Scientist: The target is the Enterococcus PTS sugar transporter subunit IIA.

Target sequence: MNEILTEDNVFLELPFSKKSELFKYLIKSDATRSVNNWVQTLKDVLKRESELSTGFVKGIAIPHGISSGVTKAAVIIGKLKNPIDWETIDGQSVNLVFLILSPKESKDQTHLKILAKIAEQLADEDVIEKIIKADSADQIINLLKEEI

Starting binder: VRRERLRERLLKELFRGMRRFARALRRYTENEDISPEDLKREFKDLQNENIKRFRRIFDDVRDDDDDDDDDDDRDIIRLVFRAVKLFFSIFRLL

The two are predicted to dock like this:
Amino acid sequence: MNEILTEDNVFLELPFSKKSELFKYLIKSDATRSVNNWVQTLKDVLKRESELSTGFVKGIAIPHGISSGVTKAAVIIGKLKNPIDWETIDGQSVNLVFLILSPKESKDQTHLKILAKIAEQLADEDVIEKIIKADSADQIINLLKEEI
Amino acid sequence: VRRERLRERLLKELFRGMRRFARALRRYTENEDISPEDLKREFKDLQNENIKRFRRIFDDVRDDDDDDDDDDDRDIIRLVFRAVKLFFSIFRLL
């Protein structure tokens, strides 16, 4: 978990105004080197997003995809300078994105541990408010790693 | 008013549903005796419970005899549908 939740996969002040530009940037910038075919990965993430929006609440979205272009699970976090118009559950535009990438075939439980931790934190409104207000990658990573 | 009250209750239930999923995942990652099939079954049961809870909330608000605005009903149905599908999407990552 700790190696997948690293400051190197947190990107702040992103200038993008479109989902596709944001997803492309995050996938290509993956510092954990979990992506060996970014074109296929981007296609799979965009396809998943088009099936049903991953916009959550309070400015957060959880785009994700299972792709043959992914060799190991990854979490890539993007915070936008300006919110993107995104169909969300509460109607709020998105300024914080948790992109979750999974390989098609996985024998270990690493992505489940990451998903469980992210789900725990995103189920807490106080934690969400702190993450949205965070000014550094270190702050965001520490909030995600905190014990319940 | 009706739309805001229903949205608030549905959002609160969304967070409760997320916590239930998160706890199920945590138990699975901490206990090697839980099979992937057991986890998938638990998620299915949790999803069915979420649908029932959302439906109860929807029915309670309708019984207040608020109005006949079909646009409000459609928006609420979309919200419930998106919440249910988001939880199911987490299941697909398994």

All structures and outcomes here are computed, with nothing measured in a lab.

The first trial is L14N/Y28M/L93I. Binder L14 packs on target F56 and I89, Y28 on target L112, and L93 on target H64, I66 and L115. Is predicted binding increased, decreased or unchanged?

Colleague: Essentially unchanged, so the starting design stays. N14 keeps only target I89, M28 grazes target Q109, and I93 meets target H64 and I100. New packing by binder L11 and F21 may offset the losses.

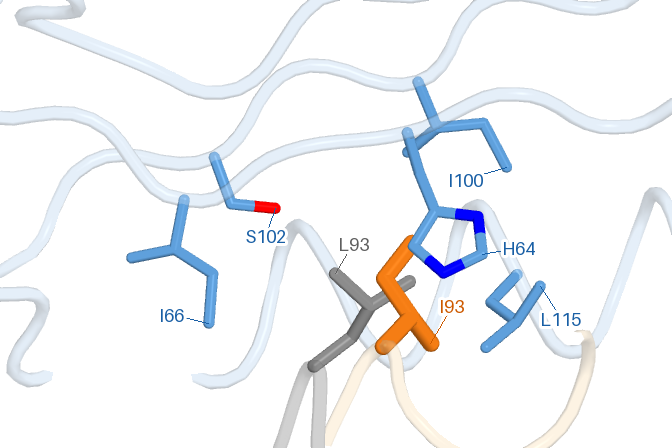
L93I near target H64, I66, I100 and L115, with the old side chain gray, the new one orange and target residues blue. Dashes in these pictures mark polar contacts in a single prediction; a bond that most other predictions lack is treated as absent in the text.

Scientist: Binder L86, in helix 3, touches target F56. What happens to predicted binding with L86F?

Colleague: It goes up greatly, making this the best design so far. F86 reaches target T54, G55, F56, I62 and I89. The larger ring probably fills a hollow that leucine leaves partly empty.

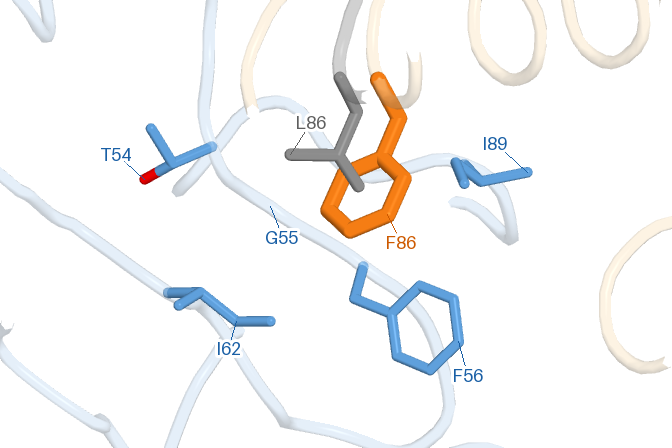
L86F with target T54, G55, F56, I62 and I89.

Scientist: Binder A22 packs on target A119 and E120, S89 contacts target R48, L52 and H64, and I90 brushes target R48, H64 and L115. Would A22K/S89Y/I90Q be worth keeping?

Colleague: No, predicted binding declines sharply. The binder cannot be placed reliably, so there are no new contacts to read. Crowding at the formerly small 22 and 89 is plausible, but no single replacement can be blamed.

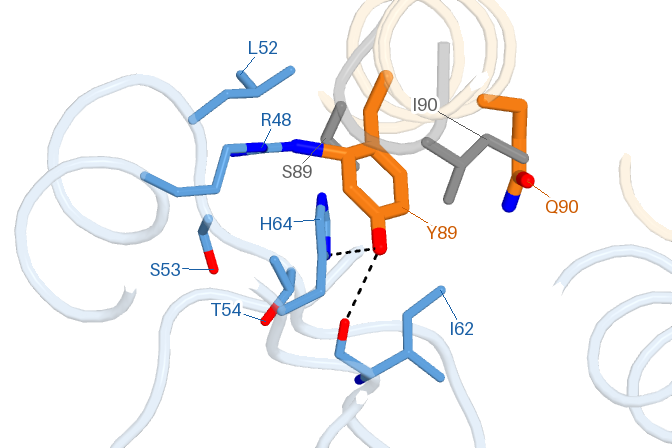
S89Y and I90Q near target R48, L52 and H64.

Scientist: In helix 1, binder F15 touches target F56, V57, A123, E125 and I128, and M18 touches target F56, A119 and A123. Binder P36 has no lasting contact. Tell me what F15L/M18L/P36K does to predicted affinity.

Colleague: It leaves it about the same, and the trio is dropped. L15 keeps only target A123 and E125, L18 adds target L122, and K36 stays clear. Both interface positions remain hydrophobic, which may suffice.

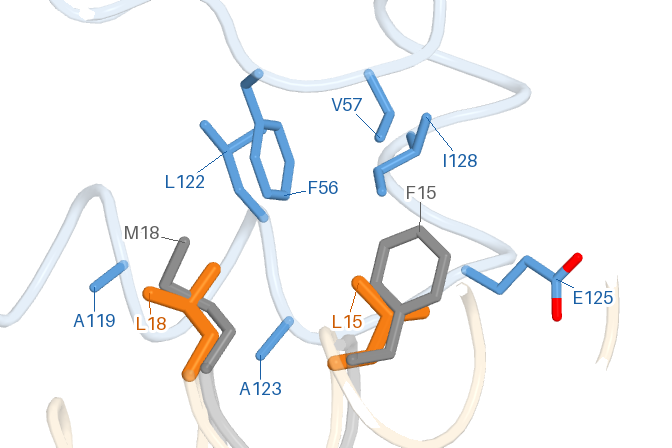
F15L and M18L near target F56, L122, A123 and E125.

Scientist: Binder L25 rests on target L112, L115 and A116. Could L25K cost some grip?

Colleague: Yes, the modelled grip loosens greatly. K25 only skims target A116, and the binder shifts position. This nonpolar face of a target helix probably cannot accommodate a charge.

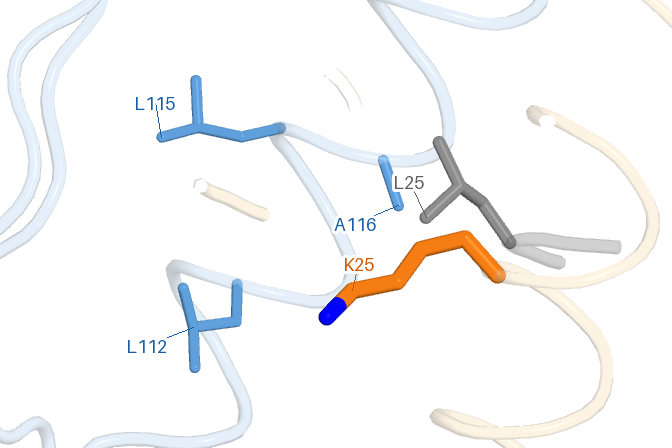
L25K with target L112, L115 and A116.

Scientist: Binder R82 packs on target I89, forms a salt bridge with target E87 and hydrogen-bonds to the target's T88 backbone. After R82W, how well should it bind?

Colleague: Less well, by prediction. W82 lies against target L52, S53 and E87, without either polar link. This acidic loop seems to prefer arginine's charge and hydrogen bonds to bulk.

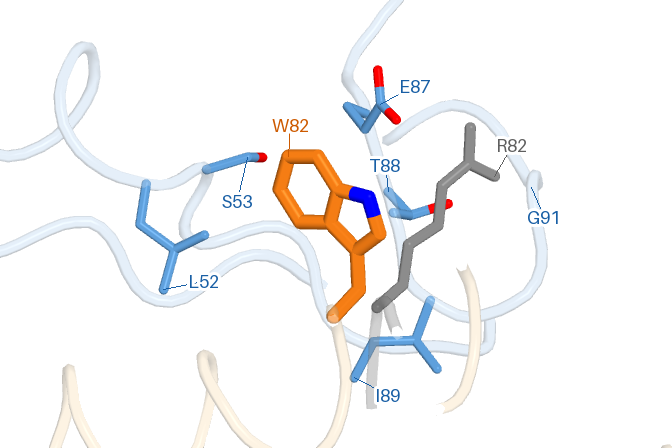
R82W near target L52, S53, E87 and T88.

Scientist: Binder R26 pairs with target E120 and E147, K85 pairs with target E87, and F86 occupies its hollow. How would you classify the predicted effect of R26H/K85R/F86Y?

Colleague: Binding is decreased. H26 merely grazes target A116, R85 touches target L52 without a salt bridge, and Y86 loses target I62. Lost charge pairs or an awkward hydroxyl could each contribute.

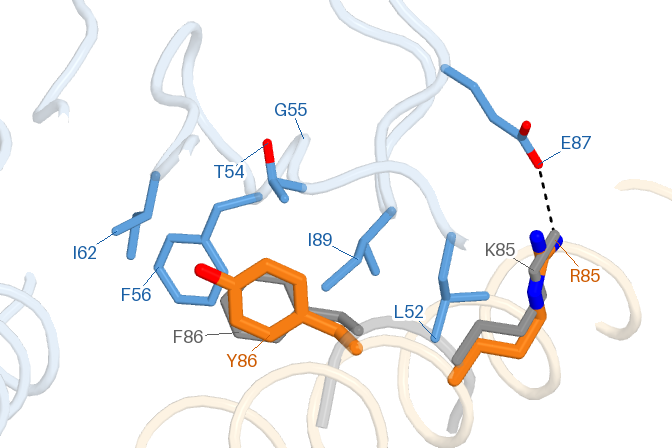
F86Y and K85R near target L52, F56, I62 and E87.

Scientist: Binder L11 packs on target V57. What happens with L11A?

Colleague: Predicted binding falls steeply. A11 hardly reaches target V57, and the salt bridges of binder R26 to target E147 and binder K85 to target E87 disappear. Leucine may help seat helix 1, though its local contact alone does not explain so large a drop.

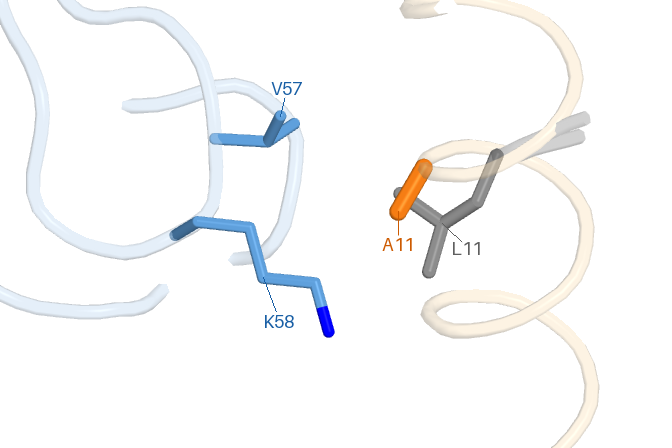
L11A with target V57 and K58.

Scientist: Binder F15 sits between target F56 and I128, L79 touches target D90, and the terminal L94 touches target L112. Would F15L/L79Y/L94V be worth adopting?

Colleague: Yes, predicted binding improves greatly, and this becomes the best design so far. L15 retains target F56, A123, E125 and I128, Y79 spans target I89 and D90, and V94 nearly leaves target L112. Binder F21 also settles onto target L115 and A119. Wider packing may explain the gain, but the three replacements share the credit.

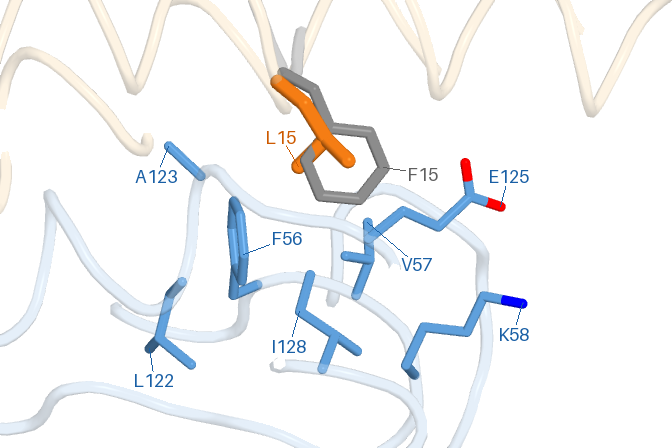
F15L near target F56, A123, E125 and I128.

Scientist: Binder F88 only brushes target L52. What does F88R do to predicted affinity?

Colleague: It leaves it much as it was and is not kept. R88 brushes the same residue, suggesting that this position contributes little.

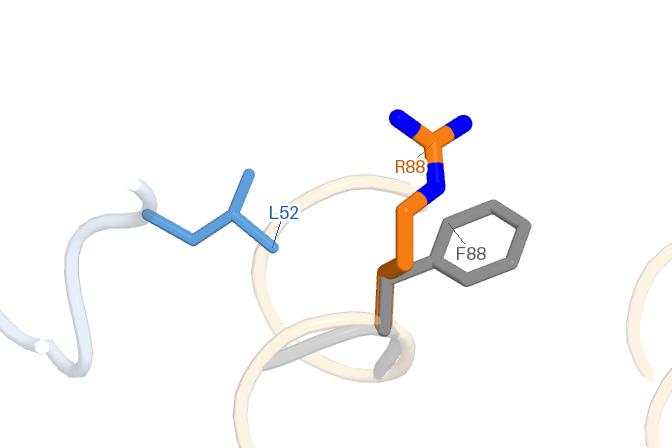
F88R beside target L52.

Scientist: Binder F86 contacts target T54, G55, F56, I62 and I89. Could F86A weaken the hold?

Colleague: Yes, the predicted hold is far weaker. A86 touches only target I89. Together with the leucine result, this suggests that the hollow needs filling.

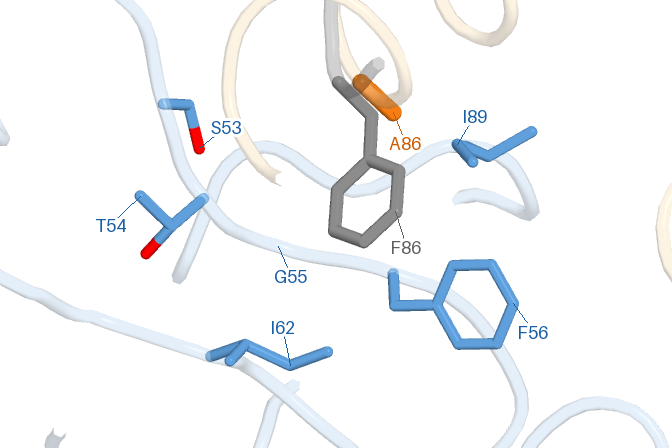
F86A with target T54, G55, F56, I62 and I89.

Scientist: Binder L11 now touches target E125, Y79 covers target I89 and D90, and R92 contacts target R48 and pairs with target E51. How well does L11W/Y79M/R92K bind in the model?

Colleague: Less well than before. W11 adds target V57 and K58, but binder L15 loses target F56 and I128. M79 loses target I89, while K92 keeps the salt bridge but drops a backbone hydrogen bond to target R48. Tryptophan may displace its neighbours, though the causes are not separable.

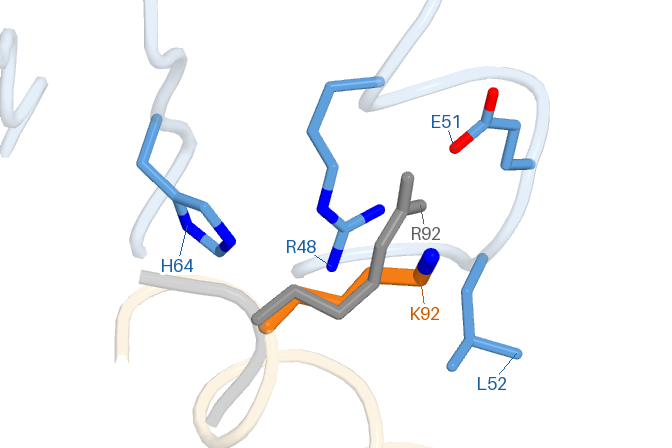
R92K near target R48, E51 and L52.

Scientist: Binder M18 packs on target F56, A119 and A123, while binder P36 and K52, in helix 2, make no stable contact. Does M18L/P36K/K52R increase, decrease or preserve predicted binding?

Colleague: It roughly preserves it, so nothing carries forward. L18 again adds target L122, and the other two stay off the interface. Leucine appears an adequate substitute for methionine here.

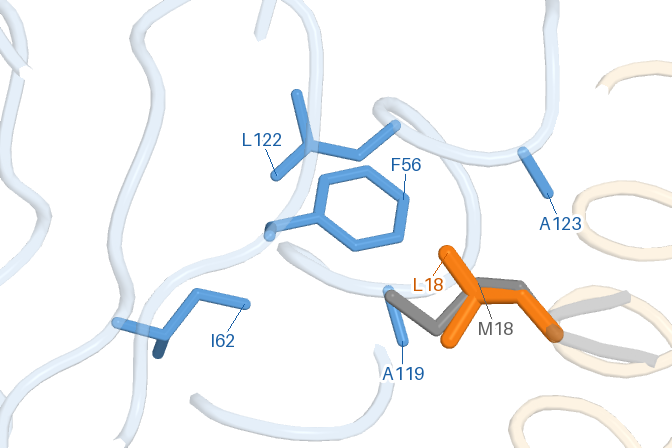
M18L near target F56, A119, L122 and A123.

Scientist: Binder S89 touches target L52, hydrogen-bonds to the target's S53 backbone, and uses its own backbone to bond with target H64. What happens with S89A?

Colleague: Predicted binding stays put, and serine remains. A89 loses only the bond to target S53, so the hydroxyl seems dispensable.

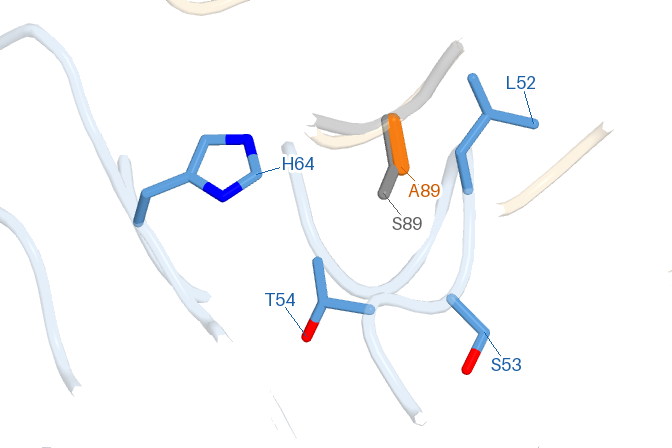
S89A with target L52, S53 and H64.

Scientist: Binder S35, in a loop, makes no persistent target contact. Would S35T be worth keeping?

Colleague: Not especially, as predicted binding barely changes. T35 is also away from the target, which probably explains it.

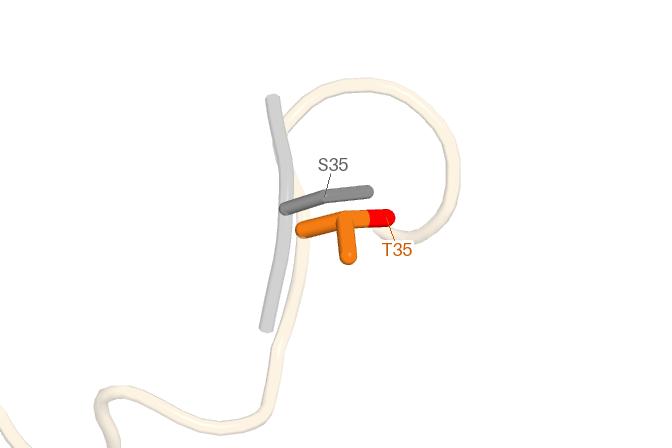
S35T, with no target residue close enough to draw.

Scientist: Binder T29 touches target L112 and K113, E49 is off the interface, and S89 contacts target L52, S53 and H64. What does T29L/E49D/S89A do to predicted affinity?

Colleague: Very little, and the set is not adopted. L29 adds target Q109, D49 stays clear, and A89 behaves as before. Binder L15 and I90 lose some packing, perhaps cancelling any gain.

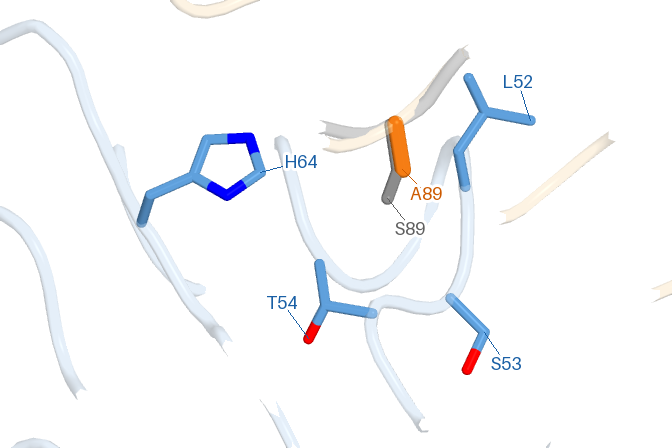
S89A near target L52, S53 and H64.

Scientist: Binder A22 meets target A119 and E120, K85 contacts target L52 and E87, and L93 nestles among target H64, I66, I100, H111 and L115. Could A22N/K85N/L93E cost some grip?

Colleague: Yes, the computed grip is much looser. N22 gains a hydrogen bond to the target's A116 backbone, but N85 loses its salt bridge and E93 keeps only target I66. A charge in that largely hydrophobic pocket is a likely cause, though it is not tested alone.

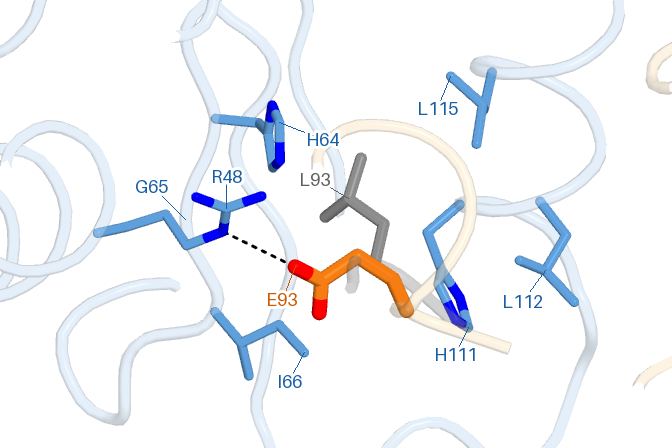
L93E near target H64, I66, H111 and L115.

Scientist: Which design is best overall?

Colleague: The one carrying F15L/L79Y/L86F/L94V, predicted to bind far better than the start.

Final binder: VRRERLRERLLKELLRGMRRFARALRRYTENEDISPEDLKREFKDLQNENIKRFRRIFDDVRDDDDDDDDDDDRDIIRYVFRAVKFFFSIFRLV

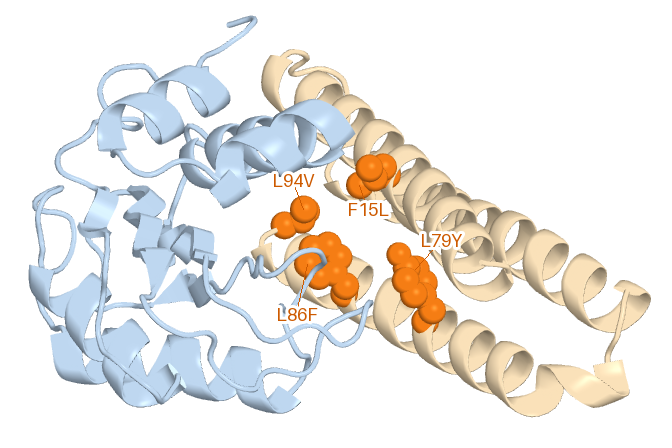
The final complex, with the target pale blue, the binder pale orange and side chains that differ from the start as orange spheres.

Scientist: What does this target want from a binder?

Colleague: The predictions favor hydrophobic packing from helices 1 and 3, edged with positive charges. The clearest preferences are binder F86 in the hollow by target F56 and I62, L25 on target L112 and L115, L11 rather than alanine, and R82 facing target E87.

Combined replacements give weaker support for leucine at binder 15 and 93, tyrosine at 79, small side chains at 22 and 89, and basic residues at 26 and 85. Binder 18 accepts methionine or leucine, and the replacements tried at 35, 36, 49, 52 and 88 matter little. The predictions argue against shrinking the hydrophobic anchors, putting charges on nonpolar patches, or trading R82's polar links for bulk.